# Reading swaps in a minibinder against an Actinomadura Imm35 protein

The starting design is an 87-residue helical minibinder that lays its fourth helix across an Actinomadura protein containing an immunity protein 35 (Imm35) domain. Its first helix, its second helix and the loop before helix 4 also touch the target.

Target: MNQERPEGLAAALLEAAAAAGIDLDVRRPAETDPTVLTSASVESDRGTFIVISGADPGLFSFWVVSRGVRVLSGVGGDLSAIAQVIDEWRSGTALREIGARWTFVNADINADERERGDLVALQWRELREDPDNDERIMPLLEAAHADPRLRALYPVVSHYRLLFSRRAAPPYEFLGLKAYRGRDGAHVVAGQDDVPLKETPSAEEAISFLASRIEESRSP

Starting design: SLWDDLFPEFDQHFVNFLEWARDYLFERSKEDLDDDEIDEIEDEIRALAEDFLDENDYTPREVREFRFVLEILLAVFRNVVLARREQ

The predicted pose of the binder on its target:
């Protein structure tokens, strides 16, 4: 089944689908695209299902993008099985149900909420519940979540810095202010290029300052 | 494009490294590479990525996302090279 094909992965996926009785509209990249033979995609009202030739011979990596974010992924060696996953996906099957049915499909517990739910609320919950967080970020996350001005924004933790975007999916709209805990234990609010604007021992005070600066930047 | 959908919103240093790696791998994919040379390029990129991660204080969540994207870039590189050898 996974023999080398002169027409590439898109043709191979289409053929595997047809052999399984599935009529997929498989898109092939443009002839000038370096991945013309090694990638394929299928569009639906749920987003885009992307398949590529994997690092190991005979394996294929795939993922699904919905609303600009990845909601499903996996690695499988059987294009016929992948075609069936695509068919279930485009037919409206819940992402977690697909992941439960197919062992090579990864659908985290929040996959369906990521596809259709409130991305701001989900992001806050995921950041605050991340077991890898420690004292460098948790006091700032908790203080920010308690502030209704900041809770309404999409939070991002990057480089142990807390940032905020007005948009919950690409293209993100970051506000240019960040909060973090310095190595001396003080909490810092900084602008672009990490120029400090406020330094305080209190995470709550740092967050209050940040929220006030965001309110001041809004047009009255 | 494929790359726009892979890159979560990272800080600029993450984006710069991954875009550099993508561009570097694309240029190297034009060479007539054998399997050992492919492995060497991939090992070089992985080593540079580990140095980059060691120099910067990223969260475990960020490291996992970075490595996911990096391995996709490497898989694409390998398969572009292999597909050209079949043409």
């Amino acid at each position: 089944m996974n023999q080398e094909r002169p027409e590439g992965l898109a043709a191979a996926l289409l053929e595997a689908a047809a052999a399984a009785g599935i009529d997929l509209d498989v898109r092939r990249p443009a002839e000038t695209d370096p991945t013309v033979l090694t990638s394929a995609s299928v569009e639906s009202d749920r987003g885009t299902f992307i398949v590529i030739s994997g690092a190991d011979p005979g394996l294929f990596s795939f993922w699904v993008v919905s609303r600009g974010v990845r909601v499903l992924s996996g690695v499988g060696g059987d294009l016929s099985a992948i075609a069936q996953v695509i068919d279930e996906w485009r037919s409206g099957t819940a992402l977690r149900e697909i992941g439960a049915r197919w062992t090579f499909v990864n659908a985290d517990i929040n996959a369906d909420e990521r596809e259709r739910g409130d991305l701001v609320a989900l992001q806050w919950r995921e950041l605050r519940e991340d077991p890898d967080n420690d004292e460098r970020i948790m006091p700032l996350l908790e203080a920010a979540h308690a502030d209704p001005r900041l809770r309404a924004l999409y939070p991002v933790v990057s480089h142990y810095r807390l940032l905020f975007s007005r948009r919950a999916a690409p293209p993100y709209e970051f506000l240019g202010l960040k909060a973090y805990r310095g190595r001396d234990g003080a909490h810092v609010v900084a602008g672009q290029d990490d120029v400090p604007l406020k330094e305080t021992p209190s995470a709550e005070e740092a967050i209050s300052f940040l929220a006030s600066r965001i309110e001041e930047s809004r047009s009255p | 494009s494929l790359w726009d959908d892979l890159f979560p919103e990272f800080d600029q240093h993450f984006v710069n490294f991954l875009e550099w790696a993508r561009d570097y791998l694309f240029e190297r994919s034009k060479e007539d590479l054998d399997d050992d040379e492919i492995d060497e390029i991939e090992d070089e990129i992985r080593a540079l990525a580990e140095d980059f991660l060691d120099e910067n204080d990223y969260t475990p969540r960020e490291v996992r996302e970075f490595r996911f994207v990096l391995e996709i870039l490497l898989a694409v590189f390998r398969n572009v090279v292999l597909a050209r050898r079949e043409q």

All structures and outcomes here come from computer prediction, and none is a measurement of binding. Each candidate makes one swap in the binder and is compared with the parent, the best design up to that point.

## 1. D57R

Characterise the binding outcome of D57R, in the loop before helix 4.

Prediction: Impaired binding. Binder D57 forms a salt bridge with target R136, hydrogen-bonds to target H159 through the backbone and rests against target Y160. Arginine loses all three and sets a positive charge beside R136. That repulsion probably adds to the loss, despite small gains by binder L2 and N56.

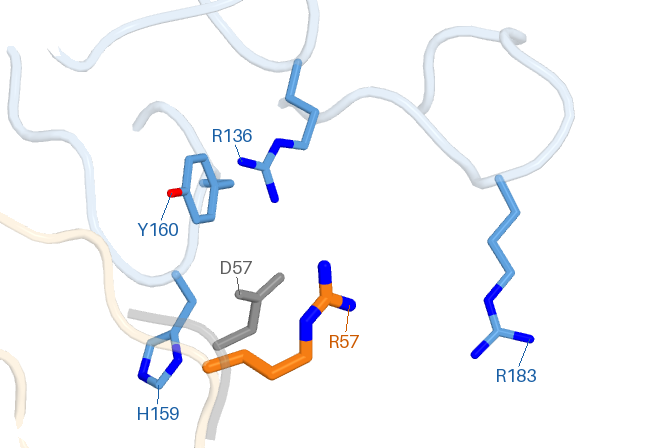
D57R near target R136, H159, Y160 and R183, with the old side chain gray, the new one orange and target residues blue. Throughout, dashed lines are the polar contacts of just the one model drawn; the text goes by what most predictions agree on, which may be fewer bonds.

## 2. D54E

Which direction does binding move with D54E, in helix 3?

Prediction: Nowhere; it stays about flat. Neither side chain keeps hold of the target, and the swap preserves the charge. Binder L2 picks up target I50 with no evident benefit, and the parent stays.

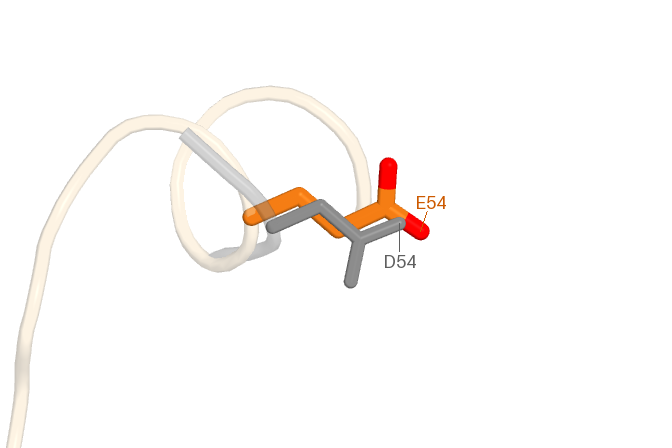
D54E, with no target residue near enough to draw.

## 3. E62H

How would you describe the impact of E62H, early in helix 4, on binding?

Prediction: Strongly negative, most likely. Binder E62 lies against target S158 and hydrogen-bonds both to it and to the backbone of target H159. Histidine instead touches target V157 and bonds to its backbone. A carboxylate can accept several hydrogen bonds at once, which the ring apparently cannot match here.

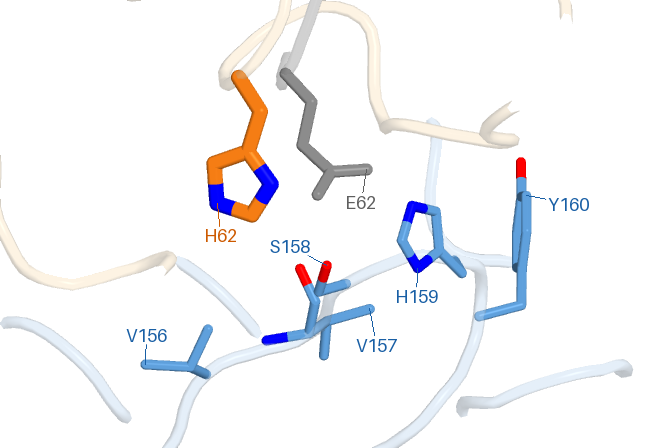
E62H beside target residues V156 through Y160.

## 4. R64K

Characterise the binding outcome of R64K, in helix 4.

Prediction: Essentially unchanged binding. Binder R64 pairs with target D132, while lysine keeps the charge but finds no lasting partner. Binder A75 gains contact with target G54. The salt bridge seems to contribute little, and the parent stays.

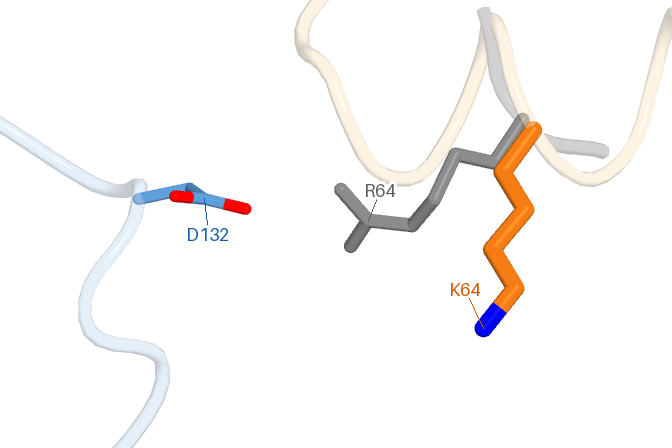
R64K beside target D132.

## 5. F10H

Which direction does binding move with F10H, in the loop after helix 1?

Prediction: Neither way to speak of. Binder F10 only grazes target S158, and histidine brushes target V156 and S158 just as lightly. With so little contact, a more polar ring seems to make no difference. The swap is not kept.

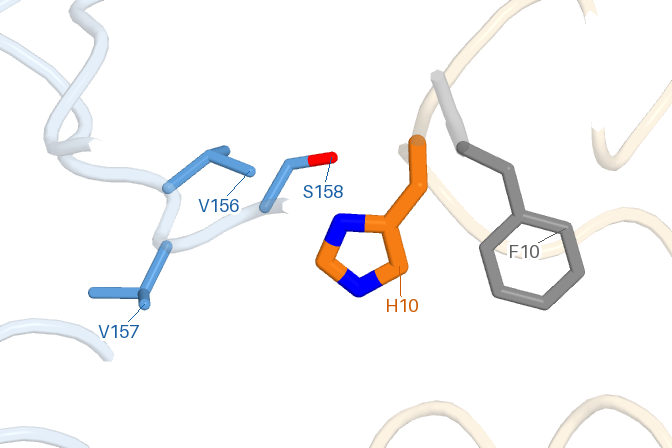
F10H near target V156, V157 and S158.

## 6. Q87M

How would you describe the impact of Q87M, at the C-terminus, on binding?

Prediction: Negligible, most likely. Glutamine and methionine both lean on target L37. A nonpolar side chain might suit a leucine neighbour, but a chain end may be too mobile to profit. The parent keeps Q87.

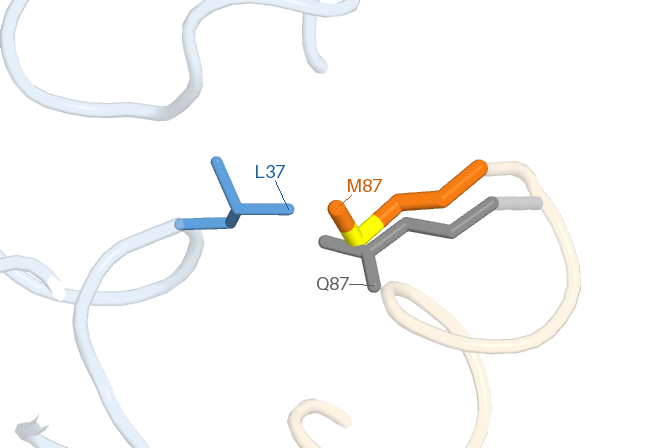
Q87M beside target L37.

## 7. I72P

Characterise the binding outcome of I72P, midway along helix 4.

Prediction: Impaired binding. Binder I72 sits against target W63, and proline loses that contact. Binder E62 also drops its hydrogen bond to target S158, while binder N79 loses target T38 and its bond to the target S53 backbone. Proline lacks the backbone NH that a helix needs, so distortion could explain these scattered losses.

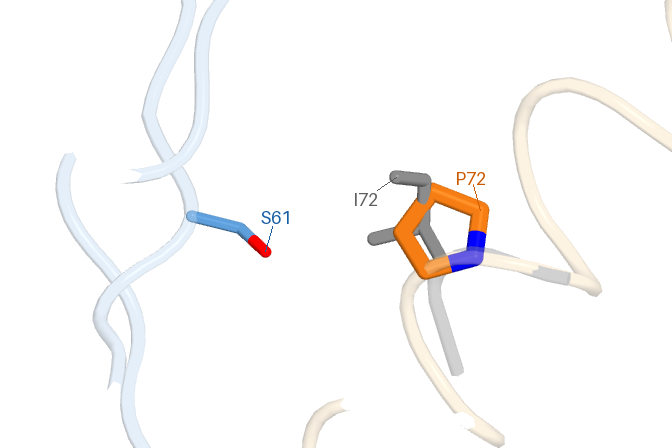
I72P near target S61, with the old binder overlaid on the new pose.

## 8. R78H

Which direction does binding move with R78H, in helix 4?

Prediction: Downward. Binder R78 just skims target A55. Histidine settles against it, but binder A75 loses its own contact with that residue. The trade may be a poor one, though the contacts alone do not clearly explain the decline.

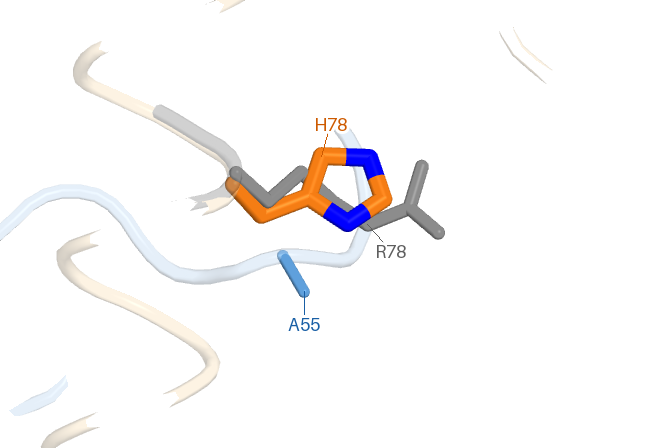
R78H beside target A55.

## 9. I72M

How would you describe the impact of I72M, in helix 4, on binding?

Prediction: Negative, most likely. Methionine keeps isoleucine's contact with target W63 and also reaches target I52 and S61. Touching more residues need not mean fitting better. Since proline also falls short, the site may prefer isoleucine's compact, branched shape in a regular helix.

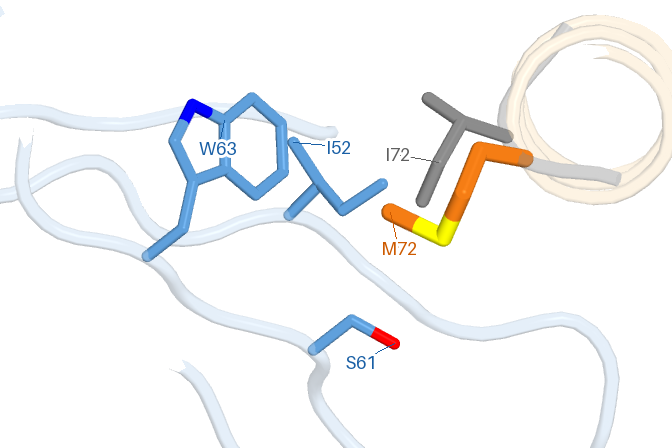
I72M among target I52, S61 and W63.

## 10. N79D

Characterise the binding outcome of N79D, late in helix 4.

Prediction: Severely impaired binding. Binder N79 nestles against target T38 and S53 and hydrogen-bonds to the backbones of target S53 and G54. Aspartate keeps the packing and bonds to S53, but both backbone bonds vanish. Asparagine can donate and accept hydrogen bonds, whereas aspartate only accepts and brings a charge into a close fit, which probably explains the drop. Binder V80 also loses target T35.

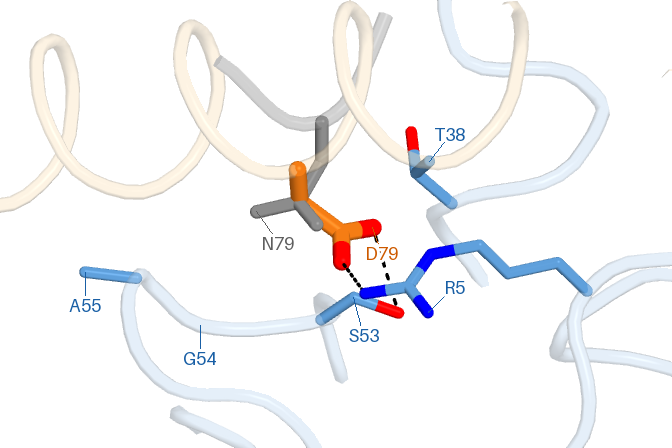
N79D among target R5, T38, S53, G54 and A55.

## 11. R64N

Which direction does binding move with R64N, in helix 4?

Prediction: It stays roughly level. Asparagine gives up the positive charge and the salt bridge to target D132, and binder A75 again picks up target G54. Together with lysine, this suggests that the bridge is dispensable. The parent keeps R64.

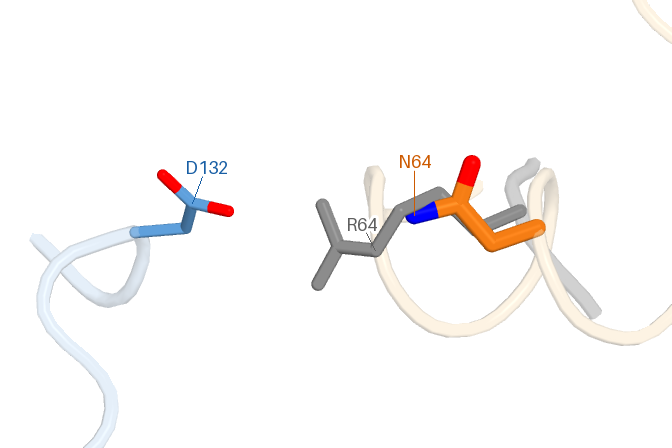
R64N near target D132.

## 12. E65N

How would you describe the impact of E65N, in helix 4, on binding?

Prediction: Unfavorable, most likely. Binder E65 forms a salt bridge with target R70, while the shorter, neutral asparagine holds no contact. Binder L2 gains target T35 without making up the difference. In this parent, pairing with R70 appears to matter more than pairing with D132.

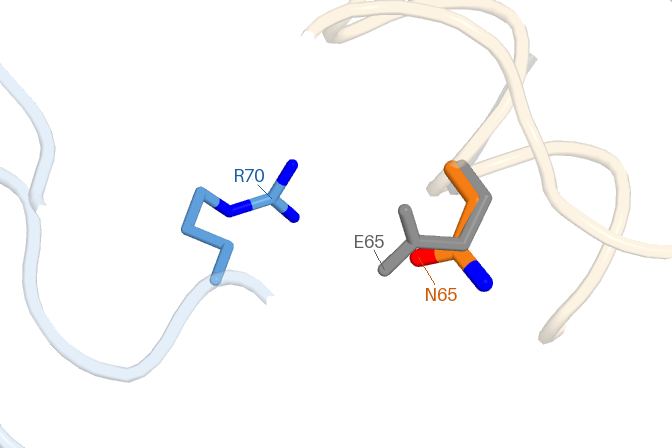
E65N near target R70.

## 13. F68R

Characterise the binding outcome of F68R, in helix 4.

Prediction: Weakened binding. Binder F68 lies against target R70, and aromatic rings are good partners for arginine. The swap puts two positive charges together instead, and binder I72 loses target W63. Repulsion and lost packing are the likely causes.

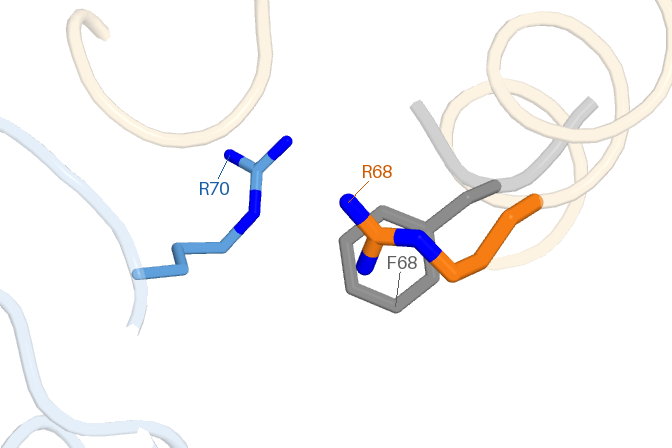
F68R beside target R70.

## 14. E62I

Which direction does binding move with E62I, in helix 4?

Prediction: Downward. Isoleucine's side chain cannot make glutamate's hydrogen bonds to target S158 and H159, and it only brushes target V157 and S158. Binder E9 loses target Y172 as binder R78 gains target A55. As with histidine, the missing carboxylate is the probable cause.

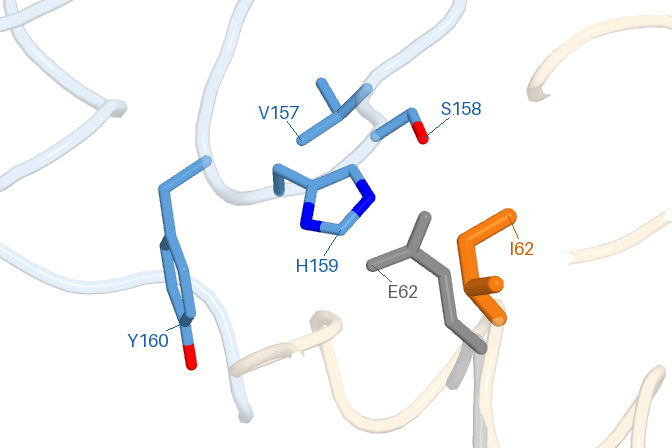
E62I beside target V157, S158, H159 and Y160.

## 15. F68W

How would you describe the impact of F68W, in helix 4, on binding?

Prediction: Strongly positive, most likely. Tryptophan keeps phenylalanine's contact with target R70 and extends to target W63. Its larger, electron-rich ring system plausibly suits the arginine while covering more nonpolar surface, the opposite of what F68R offers. This candidate becomes the parent.

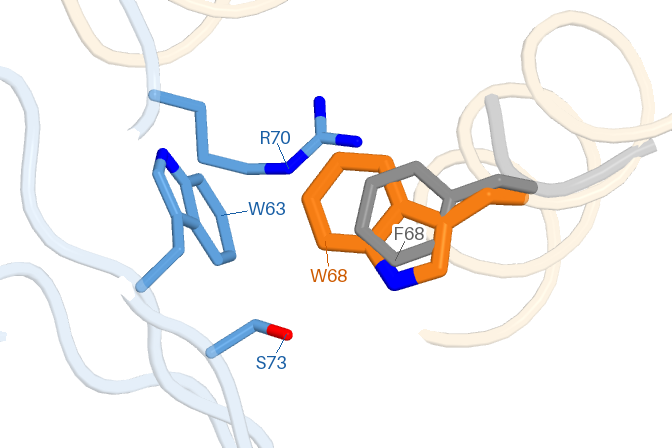
F68W among target W63, R70 and S73.

## 16. V80K

Characterise the binding outcome of V80K, late in helix 4.

Prediction: Severely impaired binding. Binder V80 fits against target P34 and T35. Lysine trades this for a hydrogen bond to the P34 backbone. Binder N79, A83 and L2 lose target T38, L37 and I52 respectively, although binder W3 and F10 gain contacts. A long, charged side chain probably unsettles this snug end of the helix.

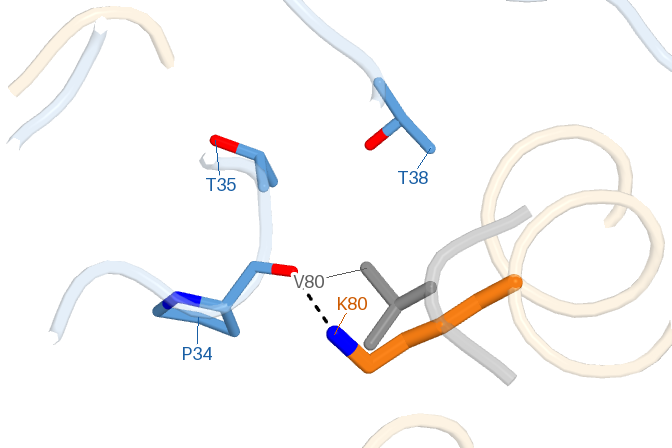
V80K beside target P34, T35 and T38.

## 17. E62I

Which direction does binding move with E62I when the parent carries W68?

Prediction: Sharply downward. The hydrogen bonds to target S158 and H159 disappear again, leaving isoleucine in faint contact with target V157. Binder L2 gains target I50, but neither that nor W68 appears to compensate for the missing polar anchor.

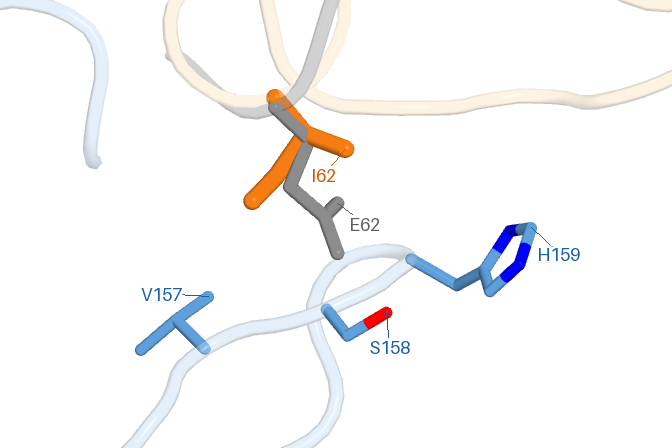
E62I beside target V157, S158 and H159.

## 18. D34S

How would you describe the impact of D34S, in the loop after helix 2, on binding?

Prediction: Positive, most likely. Neither aspartate nor serine keeps contact with the target, yet the contacts of helix 1 shift. Binder D5 gains target P170, binder L6 moves from target W63 to V65 and V69, and binder L2 leaves target I52 and W63. Any benefit is presumably indirect, and the contacts do not reveal how it arises. The swap is kept.

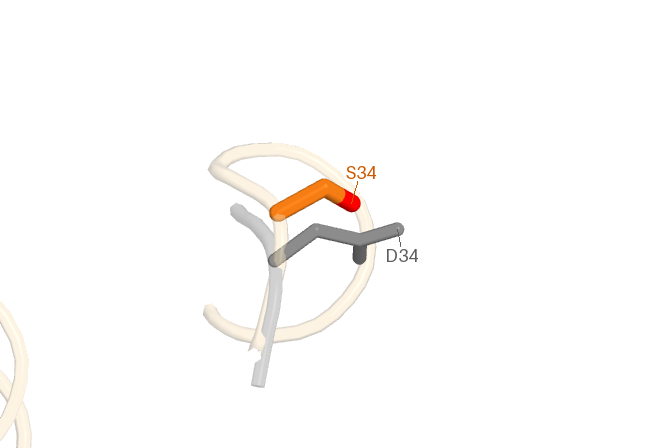
D34S, with no target residue within drawing range.

## The resulting design

The best design carries F68W and D34S. It is predicted to bind far better than the start, and its modelled interface is confident.

Final design: SLWDDLFPEFDQHFVNFLEWARDYLFERSKEDLSDDEIDEIEDEIRALAEDFLDENDYTPREVREFRWVLEILLAVFRNVVLARREQ

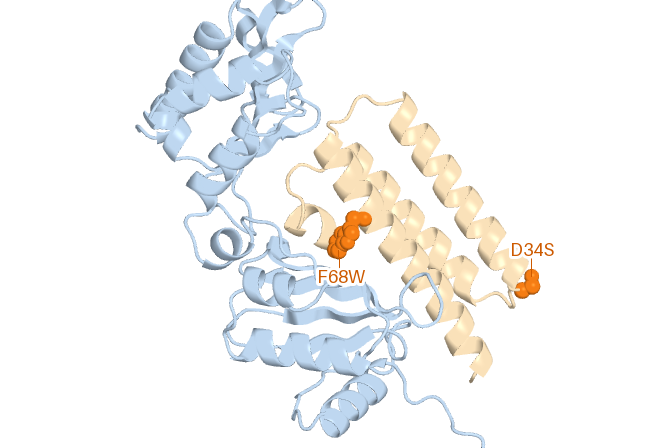
The final complex, with the target pale blue, the binder pale orange and the changed side chains, S34 and W68, as orange spheres.

## What this target wants

The predictions favor a regular helix 4 with a large aromatic residue at binder position 68, where tryptophan spans target W63 and R70. Beside it, isoleucine at 72 does better against W63 than methionine or proline. Near the helix's end, they favor asparagine at 79 to bond with the backbone of target S53 and G54, and a compact nonpolar valine at 80 against target P34 and T35.

At the other end they favor acidic side chains: D57 facing target R136, and E62 at the target's S158 and H159 loop. Binder E65 is preferred to asparagine in the starting design, although its salt bridge is absent from the final model. Arginine beats histidine at 78 and serine beats aspartate at 34, both for unclear reasons. Binder positions 10, 54, 64 and 87 tolerate the swaps tried.

The predictions argue against positive charge beside target R136 or R70, charged replacements at binder positions 79 and 80, proline in the middle of helix 4, and giving up the carboxylate at 62.